The target is a bacterial DUF4440 domain-containing protein.

Target sequence: MEQTIIDLSKNKWDWMRERRLEELSNLFHEKAVFVHMGATFSKNEELDVLKSGSILYKNADIQETSVQIIGSTAILLNKIRLVAVVGGNEVTNPFVVTEVYVLQEDQWKLGSMSFTKLLVP

Starting minibinder: QPPPLSDEERIELIIEVRRLLSAAENGDISPEEFERRFEALEPPVRHAGLDEVADQLERAFRRFR

Backbone model:
Amino acid sequence: MEQTIIDLSKNKWDWMRERRLEELSNLFHEKAVFVHMGATFSKNEELDVLKSGSILYKNADIQETSVQIIGSTAILLNKIRLVAVVGGNEVTNPFVVTEVYVLQEDQWKLGSMSFTKLLVP
Amino acid sequence: QPPPLSDEERIELIIEVRRLLSAAENGDISPEEFERRFEALEPPVRHAGLDEVADQLERAFRRFR
Repeated sequence: MEQTIIDLSKNKWDWMRERRLEELSNLFHEKAVFVHMGATFSKNEELDVLKSGSILYKNADIQETSVQIIGSTAILLNKIRLVAVVGGNEVTNPFVVTEVYVLQEDQWKLGSMSFTKLLVP
Repeated sequence: QPPPLSDEERIELIIEVRRLLSAAENGDISPEEFERRFEALEPPVRHAGLDEVADQLERAFRRFR
């Protein structure tokens, strides 16, 4: 159960890096919400910034992972060092990324992802 | 010249541009309102060093009018 969520998260980071929009769209719940350090994106907005190249995920170095299964909800935290291209500019930042998965029709769907920037690298 | 924007401020500018472009694509905004918002957004987007995002915005402005 927990390993399934860990594997989904690893696949998600790969798909984000590779800009695999169909795979991401299938993973994302239709009501998913995404928080980028204070800005809240809808599912379509999250996919759109990746499709347009406005945000690209070059490398997510996953340093620590924890998972809590609470009924039909799974909360995964990844401590990462992310190399991203934001509006054409490459930046590197440390984050704890919260990923909330919900079990729907025997499939885990991503319901939320939130990037919390760490103050200390 | 204002100080360089934070990563947080750059993300906020990006999503505002993408929202404006989406409104234009969906027919949810008049050409007059698009121009007004373009004029308000393009300079700070350029100042933030987000030239590729500003280029997207400018191309949409040319097509929309």

All structures and effects here are computed rather than measured, with each effect resting on how favorable the predicted interface looks.

## Mutant 1

Q: With the starting binder as the template, meaning the best design so far, what does Asp7→Arg/Glu12→Arg do?

A: Predicted affinity decreases sharply, and no reliable pose emerges. In the binder's first helix, Asp7 hydrogen-bonds to target Asn93 and forms a salt bridge with target Lys117, while Glu12 only grazes target Ala39. A positive charge near that lysine may be unwelcome, though either mutation could be responsible.

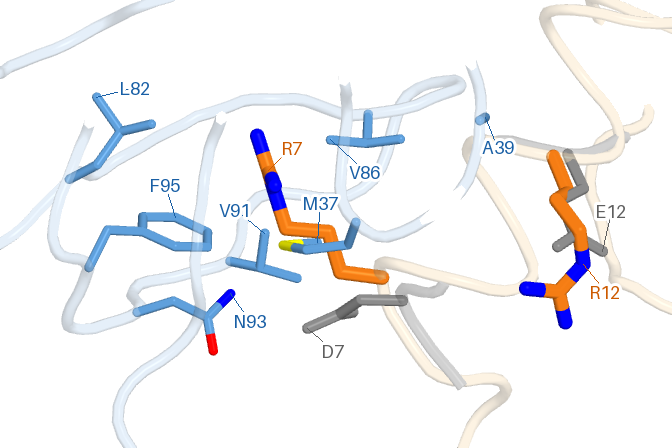
Asp7→Arg/Glu12→Arg near target Met37, Ala39 and Asn93, with old side chains gray, new ones orange and target residues blue. Each close-up shows one of several predicted models, with close polar atoms joined by dashes; only those that persist from model to model count as bonds in the text.

## Mutant 2

Q: How does Arg19→Tyr/Leu50→Glu fare?

A: It is predicted to bind far worse, with no dependable placement. Binder Arg19, in helix 1, pairs with target Glu45 and hydrogen-bonds to the backbone of target Thr40. Tyrosine cannot supply that positive charge. Glutamate may also be a poor substitute for the binder's loop residue Leu50, which rests against target Gly87.

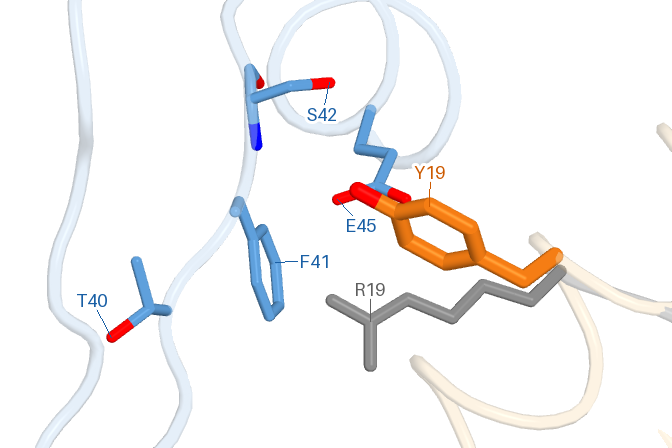
Arg19→Tyr, laid onto the template's pose, beside target Thr40 and Glu45.

## Mutant 3

Q: What follows from Ile15→Gln/Gln56→Phe?

A: The predicted effect is strongly negative, and the pose is uncertain. Binder Ile15 packs against target Phe41 and Glu45, whereas Gln56, in helix 3, merely brushes target Ser52 and Ser54. Placing a polar amide against the aromatic ring is a plausible cost, but it is not tested alone.

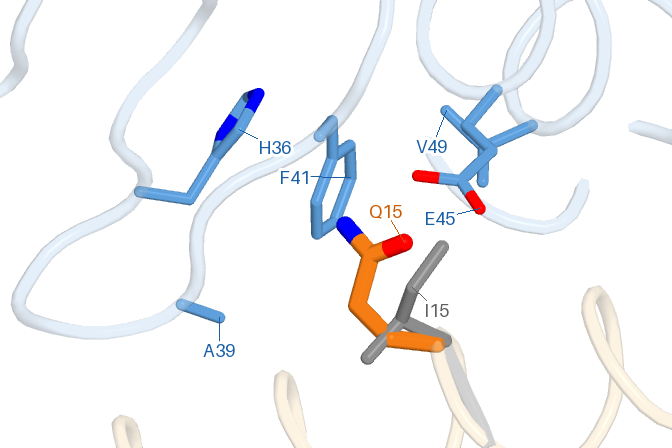
Ile15→Gln, laid onto the template's pose, near target Phe41 and Glu45.

## Mutant 4

Q: How does Arg10→Glu/Gln56→Glu compare with the template?

A: It underperforms in silico. Binder Arg10 and Gln56 touch the target only lightly, at Val86 and at Ser52 and Ser54 respectively, and neither glutamate keeps a stable contact. Such small losses explain little, though added negative charge may suit this partly acidic surface poorly.

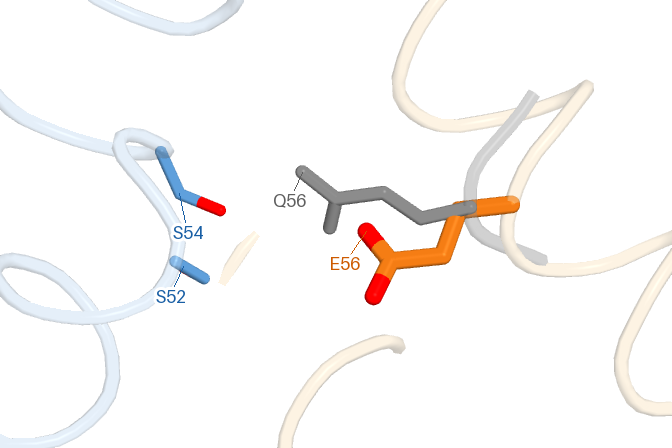
Gln56→Glu beside target Ser52 and Ser54.

## Mutant 5

Q: What is the effect of Ile11→Ala/Ile14→Tyr/Leu50→Thr?

A: The mutant ranks far worse and cannot be placed with confidence. Binder Ile11 fits against target Phe41, Ile55 and Val86, Ile14 against Val86, and Leu50 against Gly87. Shrinking Ile11, enlarging Ile14 and making position 50 polar could each disturb this nonpolar packing.

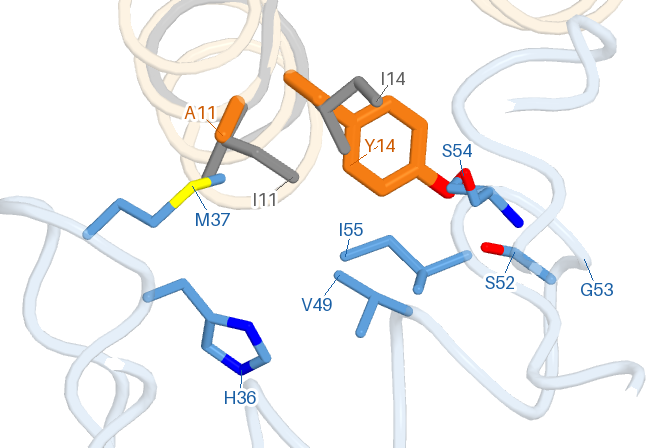
Ile11→Ala/Ile14→Tyr, laid onto the template's pose, near target His36, Ser54 and Ile55.

## Mutant 6

Q: Where does Arg10→Glu/Arg18→Val/Glu52→Thr rank?

A: It ranks far worse, without a trustworthy pose. Binder Arg18 forms a salt bridge from helix 1 to target Asp48, which short, neutral valine cannot reproduce. Binder Arg10 and Glu52 are only marginal contacts, so the bridge is a natural suspect, although Arg10→Glu also appears in the underperforming mutant 4.

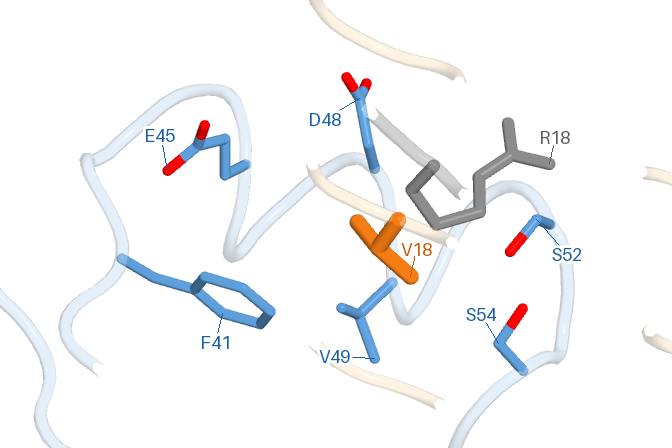
Arg18→Val near target Glu45, Asp48 and Ser52.

## Mutant 7

Q: What happens with Asp7→Leu/Glu52→Val?

A: Predicted affinity increases greatly, and this mutant becomes the template. Binder position 7 gives up its polar links to target Asn93 and Lys117 and packs against target Met37 and Val86. In helix 3, Val52 settles against the target's Gly87–Gly88 loop, which Glu52 hardly reached. Nonpolar side chains probably cover these surfaces without the cost of stripping water from a charge, though the credit cannot be divided.

Elsewhere, binder Glu8 gains contact with target Gly38, Ile11 trades target Ile55 for His36, and Gln56 hydrogen-bonds to target Ser54.

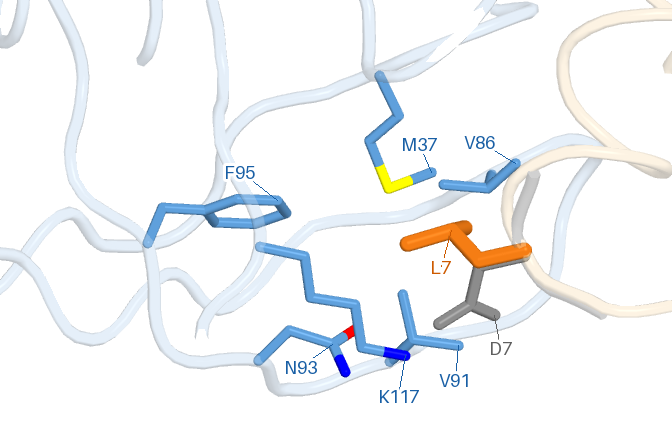
Asp7→Leu among target Met37, Val86, Asn93 and Lys117.

## Mutant 8

Q: How does the Leu7/Val52 template respond to Ser22→Lys/Pro44→Lys/Asp51→Gln?

A: The mutant outperforms it in silico and is carried forward as the template. Binder Lys22, in helix 1, lies against target Asp48, which serine only skimmed. Position 44, in helix 2, has no lasting target contact either way, and Gln51 keeps the backbone hydrogen bond to target Gly87. The longer lysine may help, as may a more positive binder overall, but no mutation is isolated.

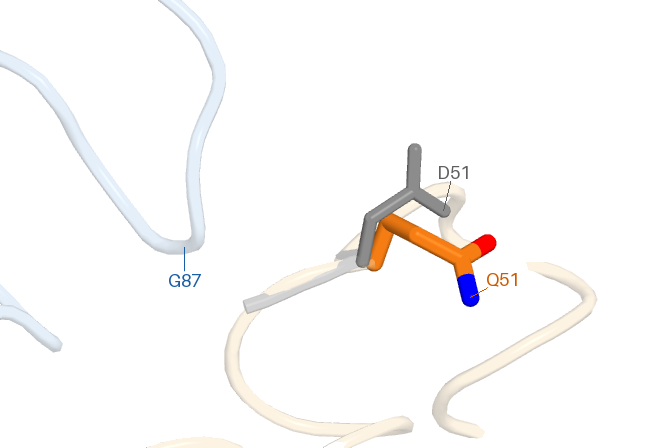
Asp51→Gln beside target Gly87.

## Mutant 9

Q: What does Ile15→Val/Arg18→Gln/Arg19→Tyr do to this template?

A: Predicted affinity falls steeply, and no convincing pose remains. The binder loses the arginines that pair with target Asp48 and Glu45, and valine offers less surface to target Phe41. Neutral polar groups are probably weak stand-ins for charges facing this acidic target helix.

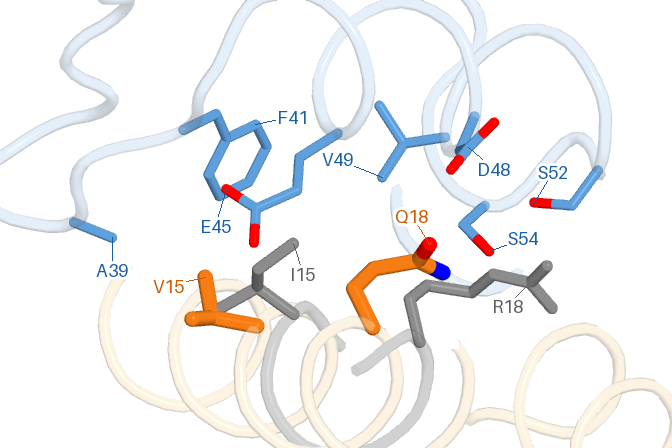
Ile15→Val/Arg18→Gln near target Phe41, Glu45 and Asp48.

## Mutant 10

Q: What is predicted for Leu7→His/Lys22→Arg/Gln51→Thr?

A: It is predicted to bind much worse. Binder His7 keeps target Met37 but loses Val86, suggesting that a polar ring fits here less well than leucine. The decline comes even though binder Arg22 adds a salt bridge to target Asp48, Thr51 retains the backbone bond to target Gly87, and Ile11 gains target Ile55 and Val86. Extra contacts need not mean a better design.

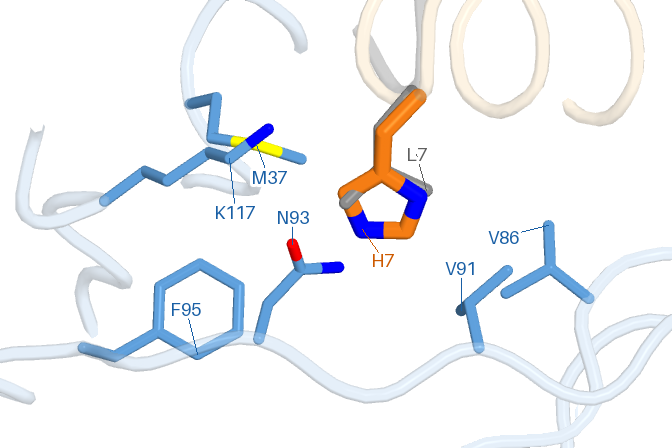
Leu7→His near target Met37, Val86 and Asn93.

## Mutant 11

Q: What comes of Arg10→Lys/Arg65→Gln?

A: Predicted affinity is essentially unchanged, so the template stays. Binder Arg10 grazes target Asn89 and Val91, and Lys10 similarly grazes target Val86. Position 65, the binder's last residue, makes no consistent contact in either form. Keeping the charge at the rim and altering a free end appears to matter little.

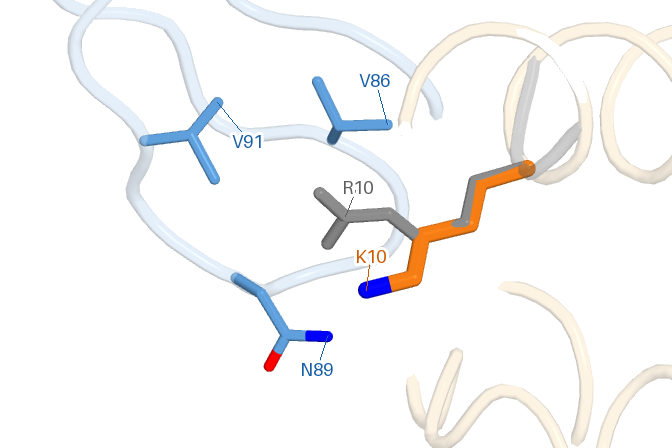
Arg10→Lys near target Val86, Asn89 and Val91.

## Mutant 12

Q: How does Leu7→Asn/Ile11→Ala perform?

A: It underperforms badly in silico. Binder Asn7 still meets target Met37 and hydrogen-bonds to Asn93, but leaves Val86. Binder Ala11 scarcely reaches target His36 and Phe41, against which isoleucine packed. The hydrogen bond apparently cannot make up for thinner nonpolar packing along helix 1.

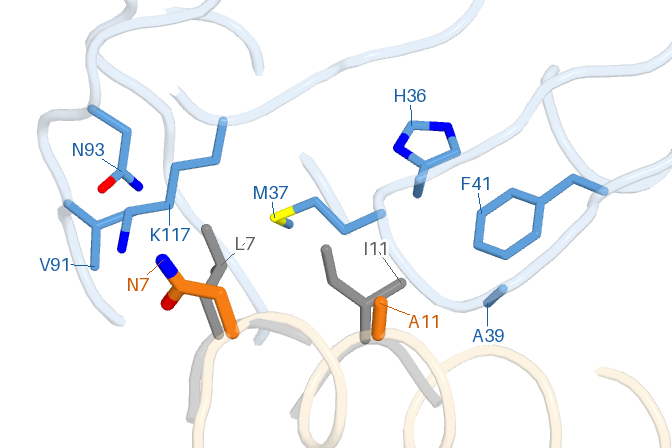
Leu7→Asn/Ile11→Ala near target His36, Met37, Phe41 and Asn93.

## Mutant 13

Q: What results from Glu12→Gln/Arg19→Glu?

A: The predicted effect is severely negative, leaving the binder's position unresolved. Binder Glu12 is peripheral, just touching target Gly38 and Ala39. Reversing the charge at binder position 19 seems the likelier cause, since it would turn the attraction to target Glu45 into repulsion.

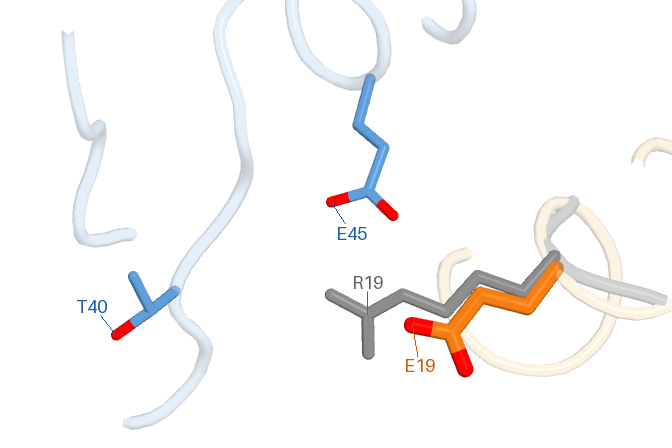
Arg19→Glu, laid onto the template's pose, beside target Thr40 and Glu45.

## Mutant 14

Q: How does Ile15→Val/Val52→Ile/Val53→Ile rank?

A: It ranks far worse, although each mutation changes only one carbon's worth of side chain. Binder Val15 keeps target Phe41 but loses Glu45. In helix 3, Ile53 packs more fully against target Ser54 and Gly87, while Ile52 retains only Gly88. The backbone hydrogen bonds from binder positions 51 and 52 to target Gly87 disappear, so extra bulk may be prying this helix from the loop.

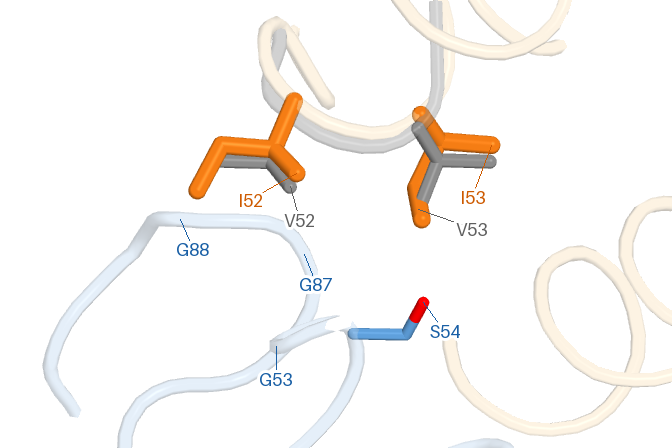
Val52→Ile/Val53→Ile beside target Ser54, Gly87 and Gly88.

## Mutant 15

Q: What does Leu7→Thr/Glu12→Asn change?

A: Predicted affinity decreases. Binder Thr7 touches target Met37 but no longer Val86, and Asn12 stays marginal beside target Ala39. Binder Ile14 picks up target Gly87, yet the mutant still trails. Threonine may be too short and polar to span the patch that leucine covers.

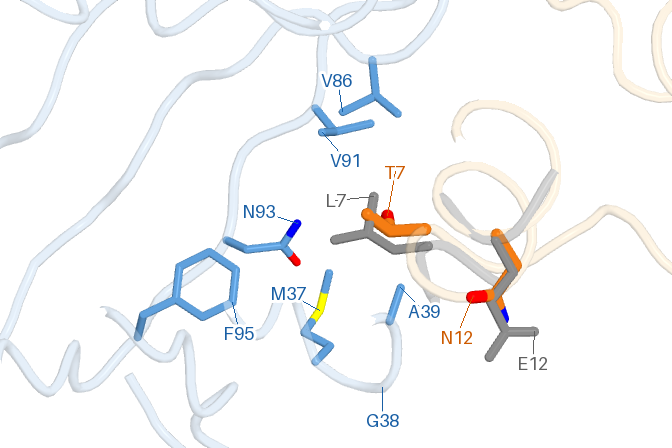
Leu7→Thr/Glu12→Asn near target Met37, Ala39 and Val86.

## Mutant 16

Q: What is the outcome of Arg10→Val/Ala48→Val?

A: The mutant is predicted to bind far worse. Binder Val10 only brushes target Val86, and Val48, at the end of helix 2, loses alanine's faint contact with target Asn89. More tellingly, binder Gln51 and Val52 lose their backbone bonds to target Gly87. A branched residue at 48 may distort the neighboring binder loop, though losing Arg10's charge could also contribute.

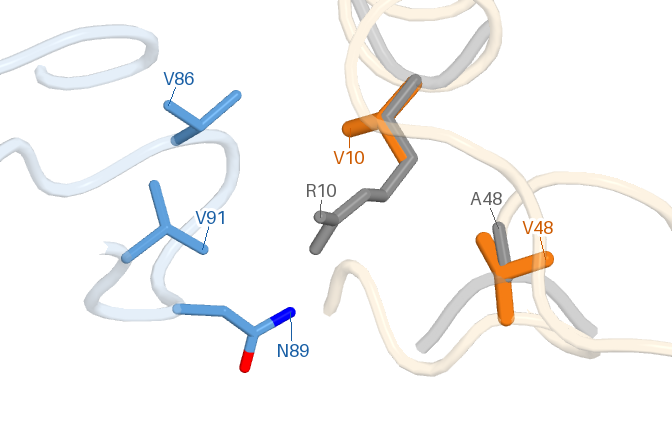
Arg10→Val/Ala48→Val near target Val86, Asn89 and Val91.

## Mutant 17

Q: How does Ile14→Val/Arg19→Phe compare?

A: Predicted affinity drops markedly. Binder Phe19 makes no steady contact, forfeiting arginine's links to target Thr40 and Glu45. Binder Val14 keeps target Val86 and, like Arg18, gains target Ser54. Meanwhile binder Leu7, Ile11 and Ile15 lose target Val86, Phe41 and Glu45 respectively, which suggests that helix 1 shifts, perhaps for want of its arginine anchor.

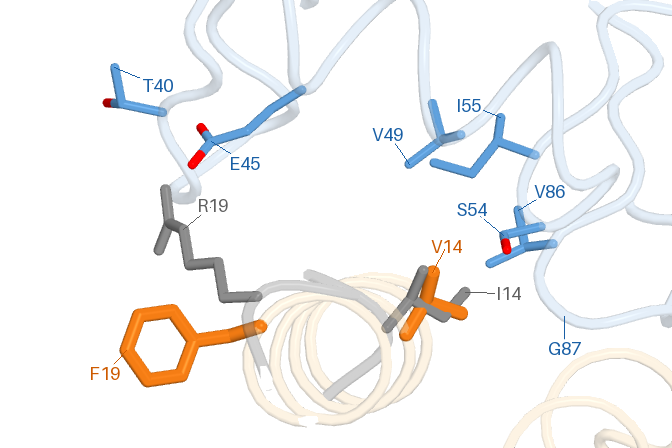
Ile14→Val/Arg19→Phe near target Thr40, Glu45, Ser54 and Val86.

## Mutant 18

Q: What follows from Leu7→Tyr/Glu8→Asp/Arg19→Leu?

A: The mutant ranks much worse, and its docking is unreliable. Tyrosine may crowd binder Leu7's site between target Met37 and Val86, and aspartate shortens binder Glu8, which leans on Met37. Leucine at binder position 19 cannot form the salt bridge to target Glu45, a failing shared by every replacement tried there.

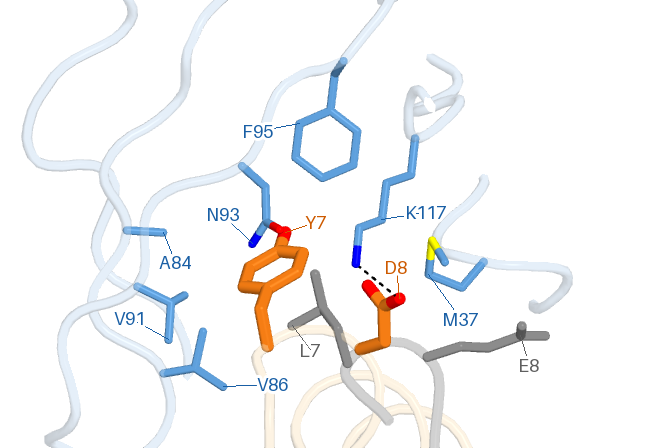
Leu7→Tyr/Glu8→Asp near target Met37, Val86 and Phe95.

## Mutant 19

Q: How does Leu7→Asn/Glu8→Asn fare?

A: The predicted effect is negative. Binder Asn7 again swaps packing on target Val86 for a hydrogen bond to Asn93, while Asn8 leaves target Met37 and bonds to the Gly38 backbone. The decline is milder than in mutant 12, which shares Leu7→Asn, suggesting that Ile11→Ala costs more than Glu8→Asn.

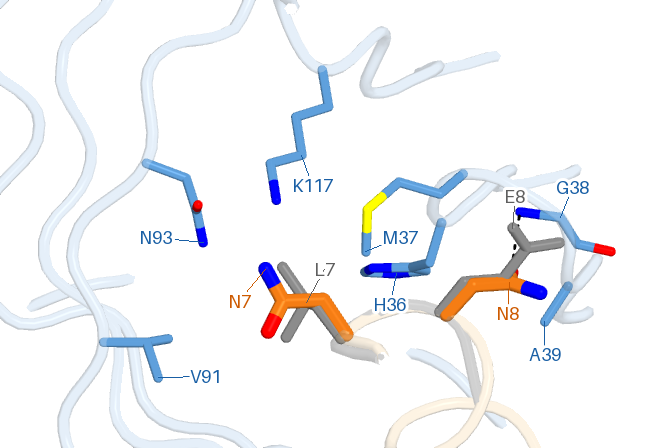
Leu7→Asn/Glu8→Asn near target Met37, Gly38 and Asn93.

## The final design

The best design is mutant 8, which carries Asp7→Leu/Ser22→Lys/Pro44→Lys/Asp51→Gln/Glu52→Val. It ranks far better than the starting binder, and its interface is predicted with confidence.

Final sequence: QPPPLSLEERIELIIEVRRLLKAAENGDISPEEFERRFEALEPKVRHAGLQVVADQLERAFRRFR

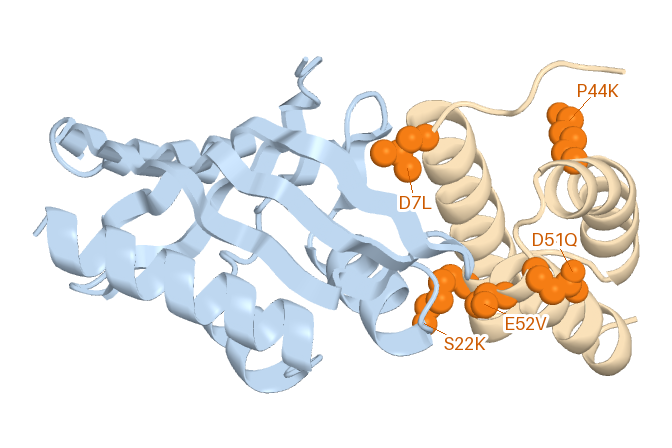
The final complex, with the target pale blue, the binder pale orange and side chains that differ from the start shown as orange spheres.

Since every mutant combines mutations, individual preferences are inferences. Along binder helix 1, the predictions favor medium-sized aliphatic side chains: Leu7 against target Met37 and Val86, Ile11 against His36 and Phe41, Ile14 against Val86, and Ile15 against Phe41 and Glu45. Further along, they favor positive charge, with binder Arg19 facing target Glu45 and Thr40, and Arg18 and Lys22 facing target Asp48.

They also favor a close fit to the target's glycine-rich loop. Binder Gly49 hydrogen-bonds through its backbone to target Asn89, Gln51 and Val52 do so to Gly87, and Leu50 and Val52 provide compact nonpolar packing. Binder Gln56 adds hydrogen bonds to target Ser52 and Ser54.

The predictions argue against polar or aromatic residues at binder position 7, shrinking Ile11 or Ile15, replacing Arg18 or Arg19 with neutral or acidic residues, and adding bulk at 48, 52 or 53. Lysine at binder position 10 and glutamine at 65 appear to be tolerated.